# Side-chain swaps in a nanobody modelled against acylphosphatase

The starting design was a nanobody that rested on an alphaproteobacterial acylphosphatase through its CDR2 and CDR3 loops and part of its framework. All structures and binding outcomes came from computation, not experiment.

Target sequence: MSETRRVFRITVRGRVQGVGFRAFVAREAGRLALAGWARNCDDGAVEIVAAGPQGALQALVEAARRGPPAGRVDDLRAEETNEAALVERRGDLEF

Starting nanobody sequence: QWQLVESGGGLVQAGGSLRLSCTASGFTISNFAVGWYRQTAGNEREWVAWIAIDGVAYYADSVKGRFTISRDNAKNTVYLQMNSLKPEDTAVYYCAAVRAIRGRGRNLEYWGQGTPVTVSS

This is the structural model for those sequences.
Amino acid sequence: MSETRRVFRITVRGRVQGVGFRAFVAREAGRLALAGWARNCDDGAVEIVAAGPQGALQALVEAARRGPPAGRVDDLRAEETNEAALVERRGDLEF
Amino acid sequence: QWQLVESGGGLVQAGGSLRLSCTASGFTISNFAVGWYRQTAGNEREWVAWIAIDGVAYYADSVKGRFTISRDNAKNTVYLQMNSLKPEDTAVYYCAAVRAIRGRGRNLEYWGQGTPVTVSS
């Protein structure tokens, strides 16, 4: 495990399901060399777990706050977590 | 055999400039995002700058406006232009080329050996 690798859980609320949000996140994660997944939550949120270097994770948070053109982000929470989050639940869209 | 080699470090007076290079051999850097990190004795490595595969750049707050990261995929090289250098920028600078391994939650990382930078007051 690289000492620079971190894991973030990012929860996004607003008009974020049905607007291409997960696909947008997967494309941004690919640009940033992050590994992880995104899923639609039953309460309407999108949950993202991503692993990689701190700078790439910060960039993903910034991209997620903007979101895809059809979406609207009303709230975004990001928290550092650990490697278990990557495997405890497989998301709808892996990257 | 792959390598990632930093160059361009040295001694410079405060207010001066240096340009660091990070050149890949044995693999194609255009398939990787690349970051610069720095480390002082007794401390953990600190992220400095990141350039995405598509060339969009990101910076730590401590270097915004002073440092510029860029990539030249034809030369298999990433650069860090460091302007307005301060004594607190003194560190060993490392580049890392990073690519995610899809479906495994892992990253493929290649690290350089480091190039020392000393900024004198």

Residues were numbered sequentially along each chain, without an antibody scheme. CDR2 gathered around target Arg31, with binder Trp50 and Tyr58 extending to target Pro53, Ala56 and Ala59. CDR3 lay along target Ala33 to Ala35, touched Pro53 and hydrogen-bonded to Arg5. From the framework, Trp47 met target Gly55, while Tyr37 and Trp111 met target Thr4. Each new design was made from, and compared with, the best so far, called the working design.

## A33T/R99N

Binder Ala33 in CDR1 only grazed target Arg31 to Ala33, and binder Arg99 in CDR3 brushed target Ala33. The A33T/R99N variant was predicted to bind the target worse. It could not be placed reliably, and such faint original contacts did not explain the loss.

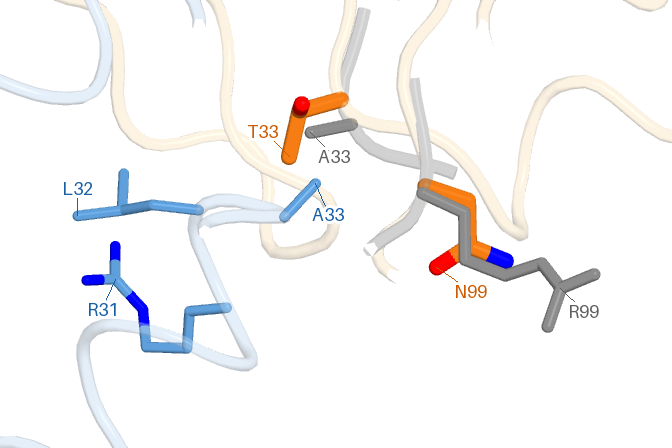
The A33T/R99N swaps beside target Arg31, Leu32 and Ala33, with old side chains gray, new ones orange and target residues blue. These views use one predicted model apiece and draw its polar contacts as dashes; the text follows the consensus of the predictions, so the two can differ.

## I53W/D54S

In CDR2, Ile53 shared a main-chain hydrogen bond with target Arg31, while Asp54 lay against that arginine in a salt bridge. For I53W/D54S, the computed binding verdict was unfavorable. No dependable arrangement emerged. Serine could not supply the negative charge, and tryptophan may have crowded the loop, but their effects were not separated.

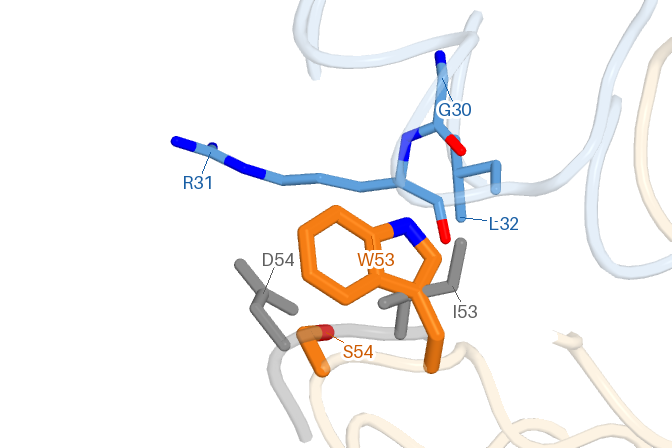
The I53W/D54S swaps near target Gly30, Arg31 and Leu32.

## A52Y/N107Y

Ala52 in CDR2 rested against target Arg31, and Asn107 in CDR3 hydrogen-bonded to target Arg5 and the backbone of target Ala33. A52Y/N107Y was predicted to destabilize the complex. Its geometry was uncertain, though either aromatic ring might have been too large for the space it inherited.

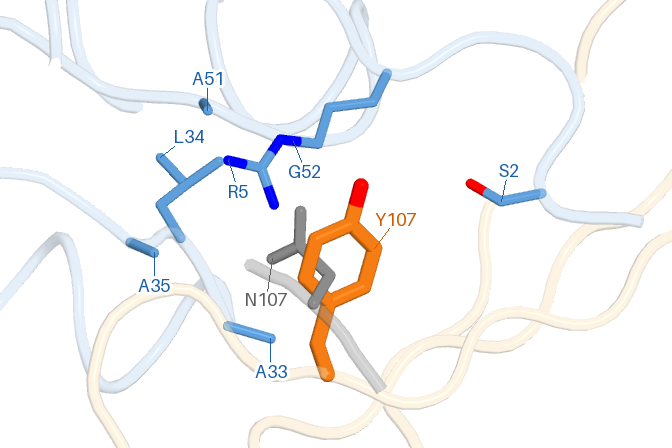
The N107Y swap among target Ser2, Arg5, Ala33, Leu34 and Ala35.

## D54F

This swap replaced only binder Asp54, the salt-bridge partner of target Arg31. The D54F variant was expected to bind worse. Its contacts could not be established, but the result suggested that an aromatic face was a poor substitute for a carboxylate beside this arginine.

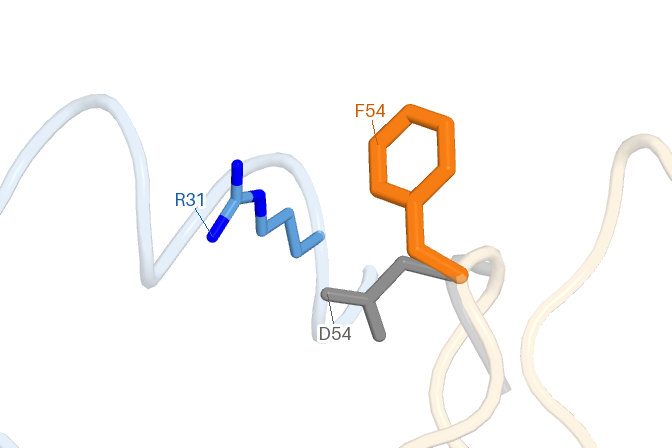
The D54F swap next to target Arg31.

## A52V/I53L

Binder Ala52, which touched target Arg31, became valine, and Ile53, bonded to the same residue through its backbone, became leucine. The predicted verdict on A52V/I53L was unfavorable. Even these conservative swaps left the binding mode unresolved, perhaps because altered branching disturbed a close backbone approach.

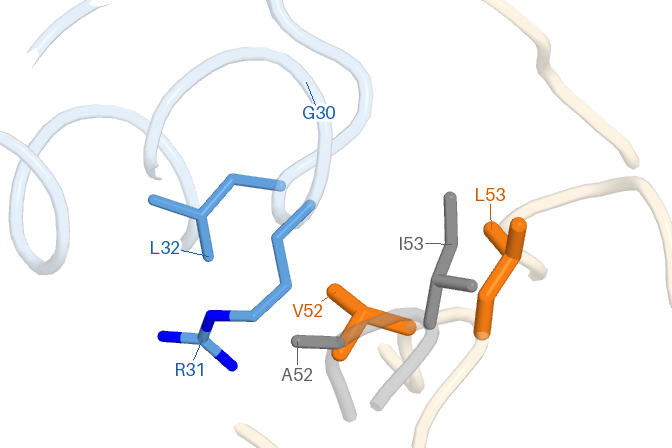
The A52V/I53L swaps alongside target Gly30, Arg31 and Leu32.

## R99W/G105F

Within CDR3, Arg99 made only glancing contact with target Ala33, and Gly105 used its backbone to hydrogen-bond to target Arg5. R99W/G105F stabilized the modelled complex and became the working design.

Phe105 kept the backbone bond and laid its ring against target Gly36, Trp37, Leu86 and Glu94, whereas Trp99 remained peripheral. Covering a partly nonpolar surface that glycine had left open was a plausible source of the gain, although neither swap was tested alone.

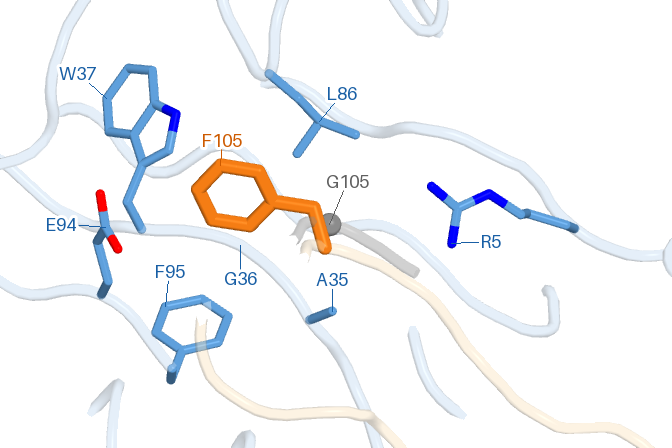
The G105F swap among target Arg5, Gly36, Trp37, Leu86 and Glu94.

## N107L

Binder Asn107, still hydrogen-bonded to target Arg5 and Ala33, was exchanged for similarly sized, nonpolar leucine. The N107L variant was predicted to bind worse. Leu107 touched target Leu34 and Gly52, but the hydrogen bonds disappeared, and binder Glu109 lost contact with target Ser2. In this Trp99 background, the new packing apparently did not repay those losses.

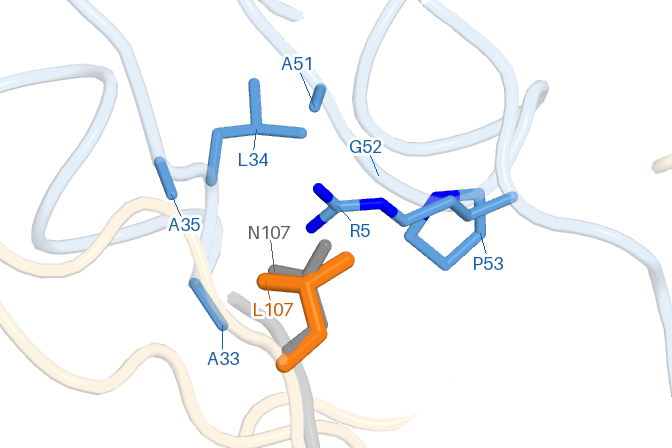
The N107L swap near target Arg5, Ala33, Leu34 and Gly52.

## A100P/F105S

Ala100 in CDR3 lay against target Ala33, Leu34 and Ala35, while binder Phe105 covered the patch around target Trp37 and Leu86. For A100P/F105S, the computed verdict was strongly unfavorable. No trustworthy placement was found. Serine removed the ring, and proline may have distorted the loop, so either could have been responsible.

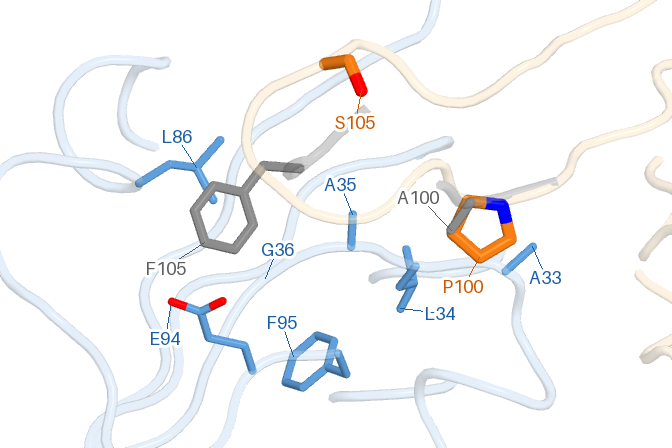
The A100P/F105S variant laid onto the working design's pose, with target Ala33 to Gly36, Leu86, Glu94 and Phe95.

## N107D

The amide of binder Asn107, which bonded to target Arg5 and the Ala33 backbone, became a carboxylate. N107D was predicted to destabilize the complex severely, and its structure remained uncertain. Although aspartate might seem suited to a nearby arginine, its side chain cannot donate a hydrogen bond to a backbone carbonyl, and burying its charge was probably costly.

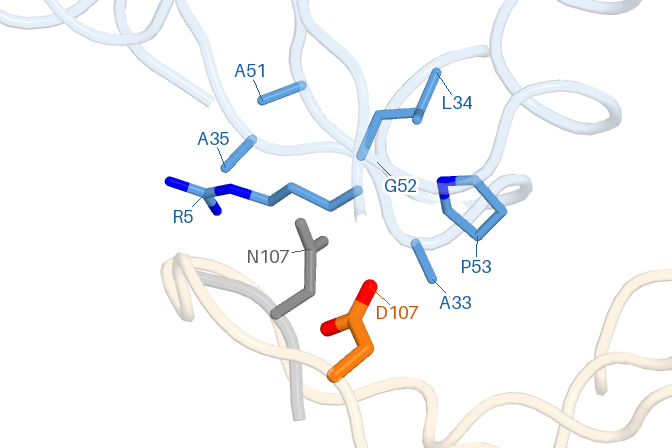
The N107D swap beside target Arg5, Ala33, Leu34 and Ala35.

## I53S/F105E

This design altered binder Ile53, the backbone partner of target Arg31, and binder Phe105, whose ring reached target Trp37, Leu86 and Glu94. The I53S/F105E variant was expected to bind far worse. It had no well-defined position on the target. Glutamate plausibly sacrificed nonpolar packing and repelled target Glu94, though the serine may also have contributed.

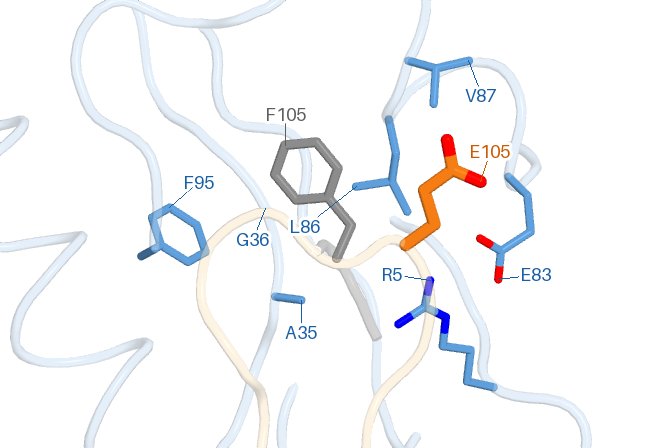
The F105E swap near target Arg5, Gly36, Glu83, Leu86 and Phe95.

## W99F/E109Y

In the working design's CDR3, Trp99 skimmed target Ala33 and Glu109 leaned on target Ser2. The predicted verdict on W99F/E109Y was strongly unfavorable. New contacts could not be assigned, and the modest old ones did not account for so large a decline.

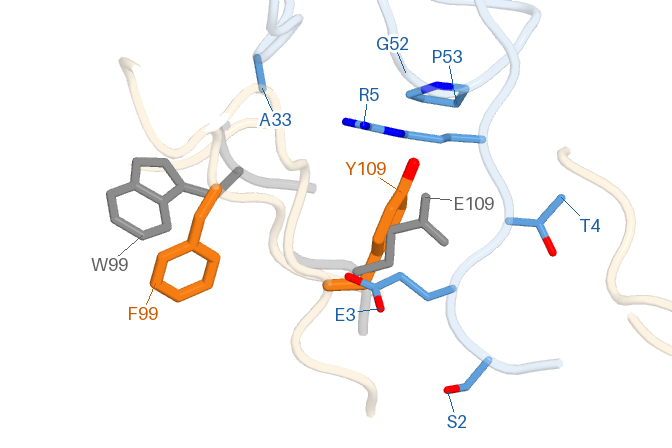
The W99F/E109Y swaps with target Ser2 to Arg5, Ala33 and Pro53.

## V34L

Val34 in CDR1 had no persistent contact with the target. V34L left the computed stability of the complex about unchanged and was not carried forward. Leu34 likewise stayed off the interface, and binder Glu109 lost its contact with target Ser2 at no evident net cost.

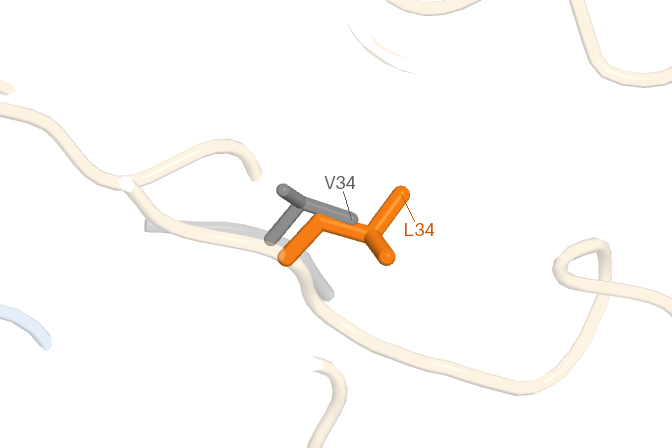
The V34L swap, with no target residue close enough to be drawn.

## A100M

Binder Ala100, nestled against target Ala33 to Ala35, was lengthened to methionine. The A100M variant was predicted to bind far worse. No reliable complex resulted, which suggested that the loop ran too close to the target here to accommodate a long side chain.

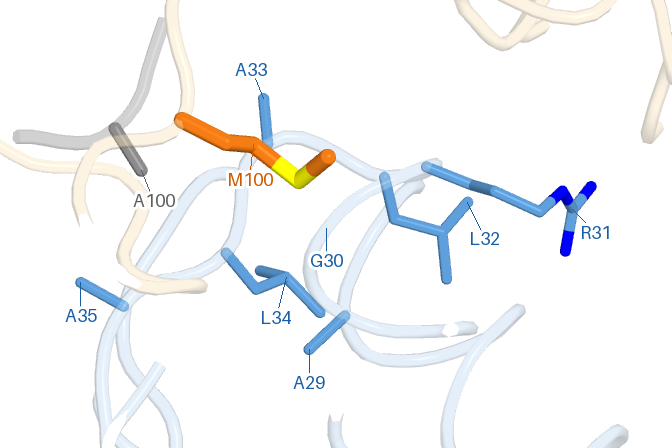
The A100M variant laid onto the working design's pose, beside target Ala29 to Ala35.

## W99R/N107L

Binder Trp99, marginally in contact with target Ala33, reverted to arginine, while Asn107, bonded to target Arg5 and Ala33, again became leucine. For W99R/N107L, the computed verdict was strongly favorable. It became the working design, differing from the start by G105F/N107L.

Leu107 now sat against target Leu34 and Ala35. Binder Arg104 gained a salt bridge to target Glu94, binder Ala33 reached target Leu32, and binder Phe105 picked up target Ala35 as binder Ala100 released it.

This design differed from the unsuccessful N107L variant only at position 99, so arginine mattered greatly when leucine was present. Since Arg99 itself still hardly reached the target, its effect was probably indirect, perhaps through the shape of CDR3.

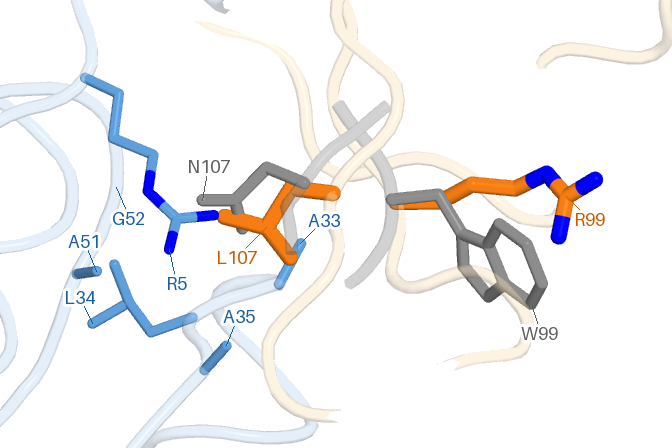
The W99R/N107L swaps near target Arg5, Ala33, Leu34 and Ala35.

## V34L with Arg99 and Leu107

Binder Val34, still without a lasting target contact, was swapped again in the new background. V34L was now predicted to stabilize the complex and was carried forward. Leu34 remained away from the target, but binder Trp50 gained a hydrogen bond to the backbone of target Leu32 and contact with target Gly55, while binder Ala33 let go of Leu32. The larger side chain may have adjusted the nanobody's internal packing in a way that helped only with the revised CDR3.

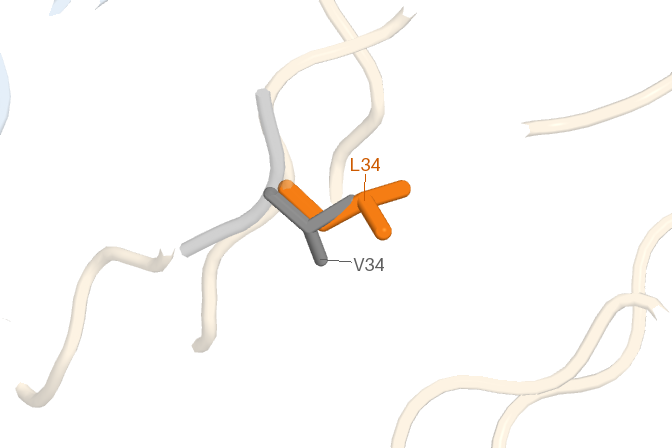
The V34L swap in this background, with no target residue near enough to appear.

## L107T

Binder Leu107, which rested on target Leu34 and Ala35, became the smaller, polar threonine. The L107T variant was expected to bind worse. Thr107 recovered a hydrogen bond to target Arg5 but gave up the leucine's packing, which was apparently worth more in this setting.

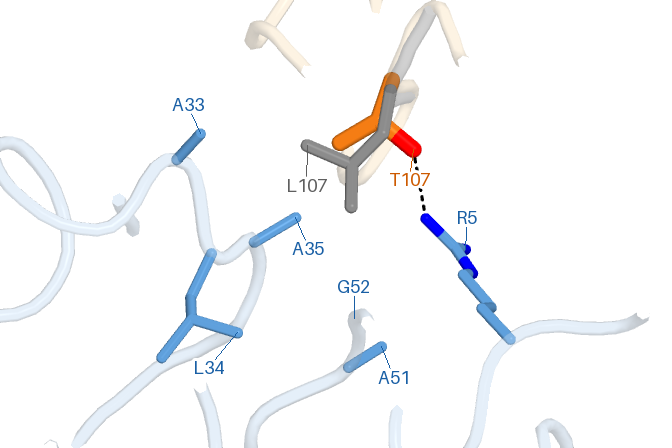
The L107T swap beside target Arg5, Leu34 and Ala35.

## V34L/G105F/N107L and the target's preferences

The best design overall carried V34L/G105F/N107L. It was predicted to bind far better than the start, and its interface was modelled with confidence.

Final nanobody sequence: QWQLVESGGGLVQAGGSLRLSCTASGFTISNFALGWYRQTAGNEREWVAWIAIDGVAYYADSVKGRFTISRDNAKNTVYLQMNSLKPEDTAVYYCAAVRAIRGRFRLLEYWGQGTPVTVSS

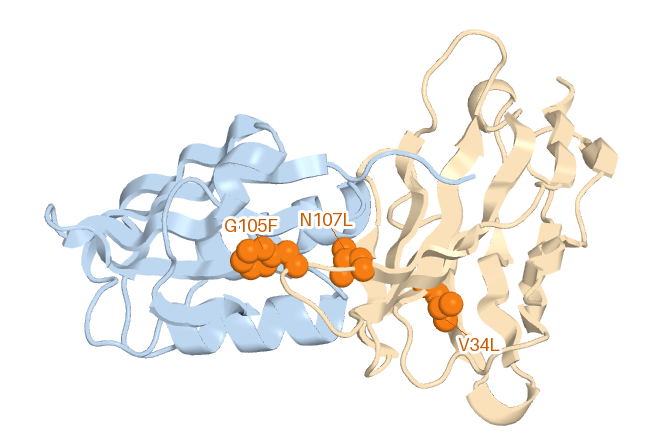
The whole final complex, with the target pale blue, the binder pale orange and side chains that differ from the start as orange spheres.

The predictions favored leaving CDR2 intact around target Arg31, with small Ala52, the backbone bond from Ile53 and negatively charged Asp54. Next to these, the binder's aromatic Trp47, Trp50 and Tyr58 covered target Leu32 and the helix around Gly55 to Ala59, while nonpolar binder Val98 met target Ala33 and Pro53.

In CDR3, they favored an aromatic ring at 105 against target Trp37 and Leu86, a small residue at 100, and positive Arg104 opposite target Glu94. Nonpolar leucine at 107 suited target Leu34 and Ala35 when binder position 99 held arginine, and binder Leu34 helped only in that background.

The predictions argued against bulk at binder position 100, negative charge at 107 and replacing the acid at 54. Larger residues at 52 and polar ones at 105 also fared poorly, though only tested alongside other swaps. Because N107L and V34L each fared differently as the surrounding sequence changed, the predictions also favored retesting a swap before discarding it.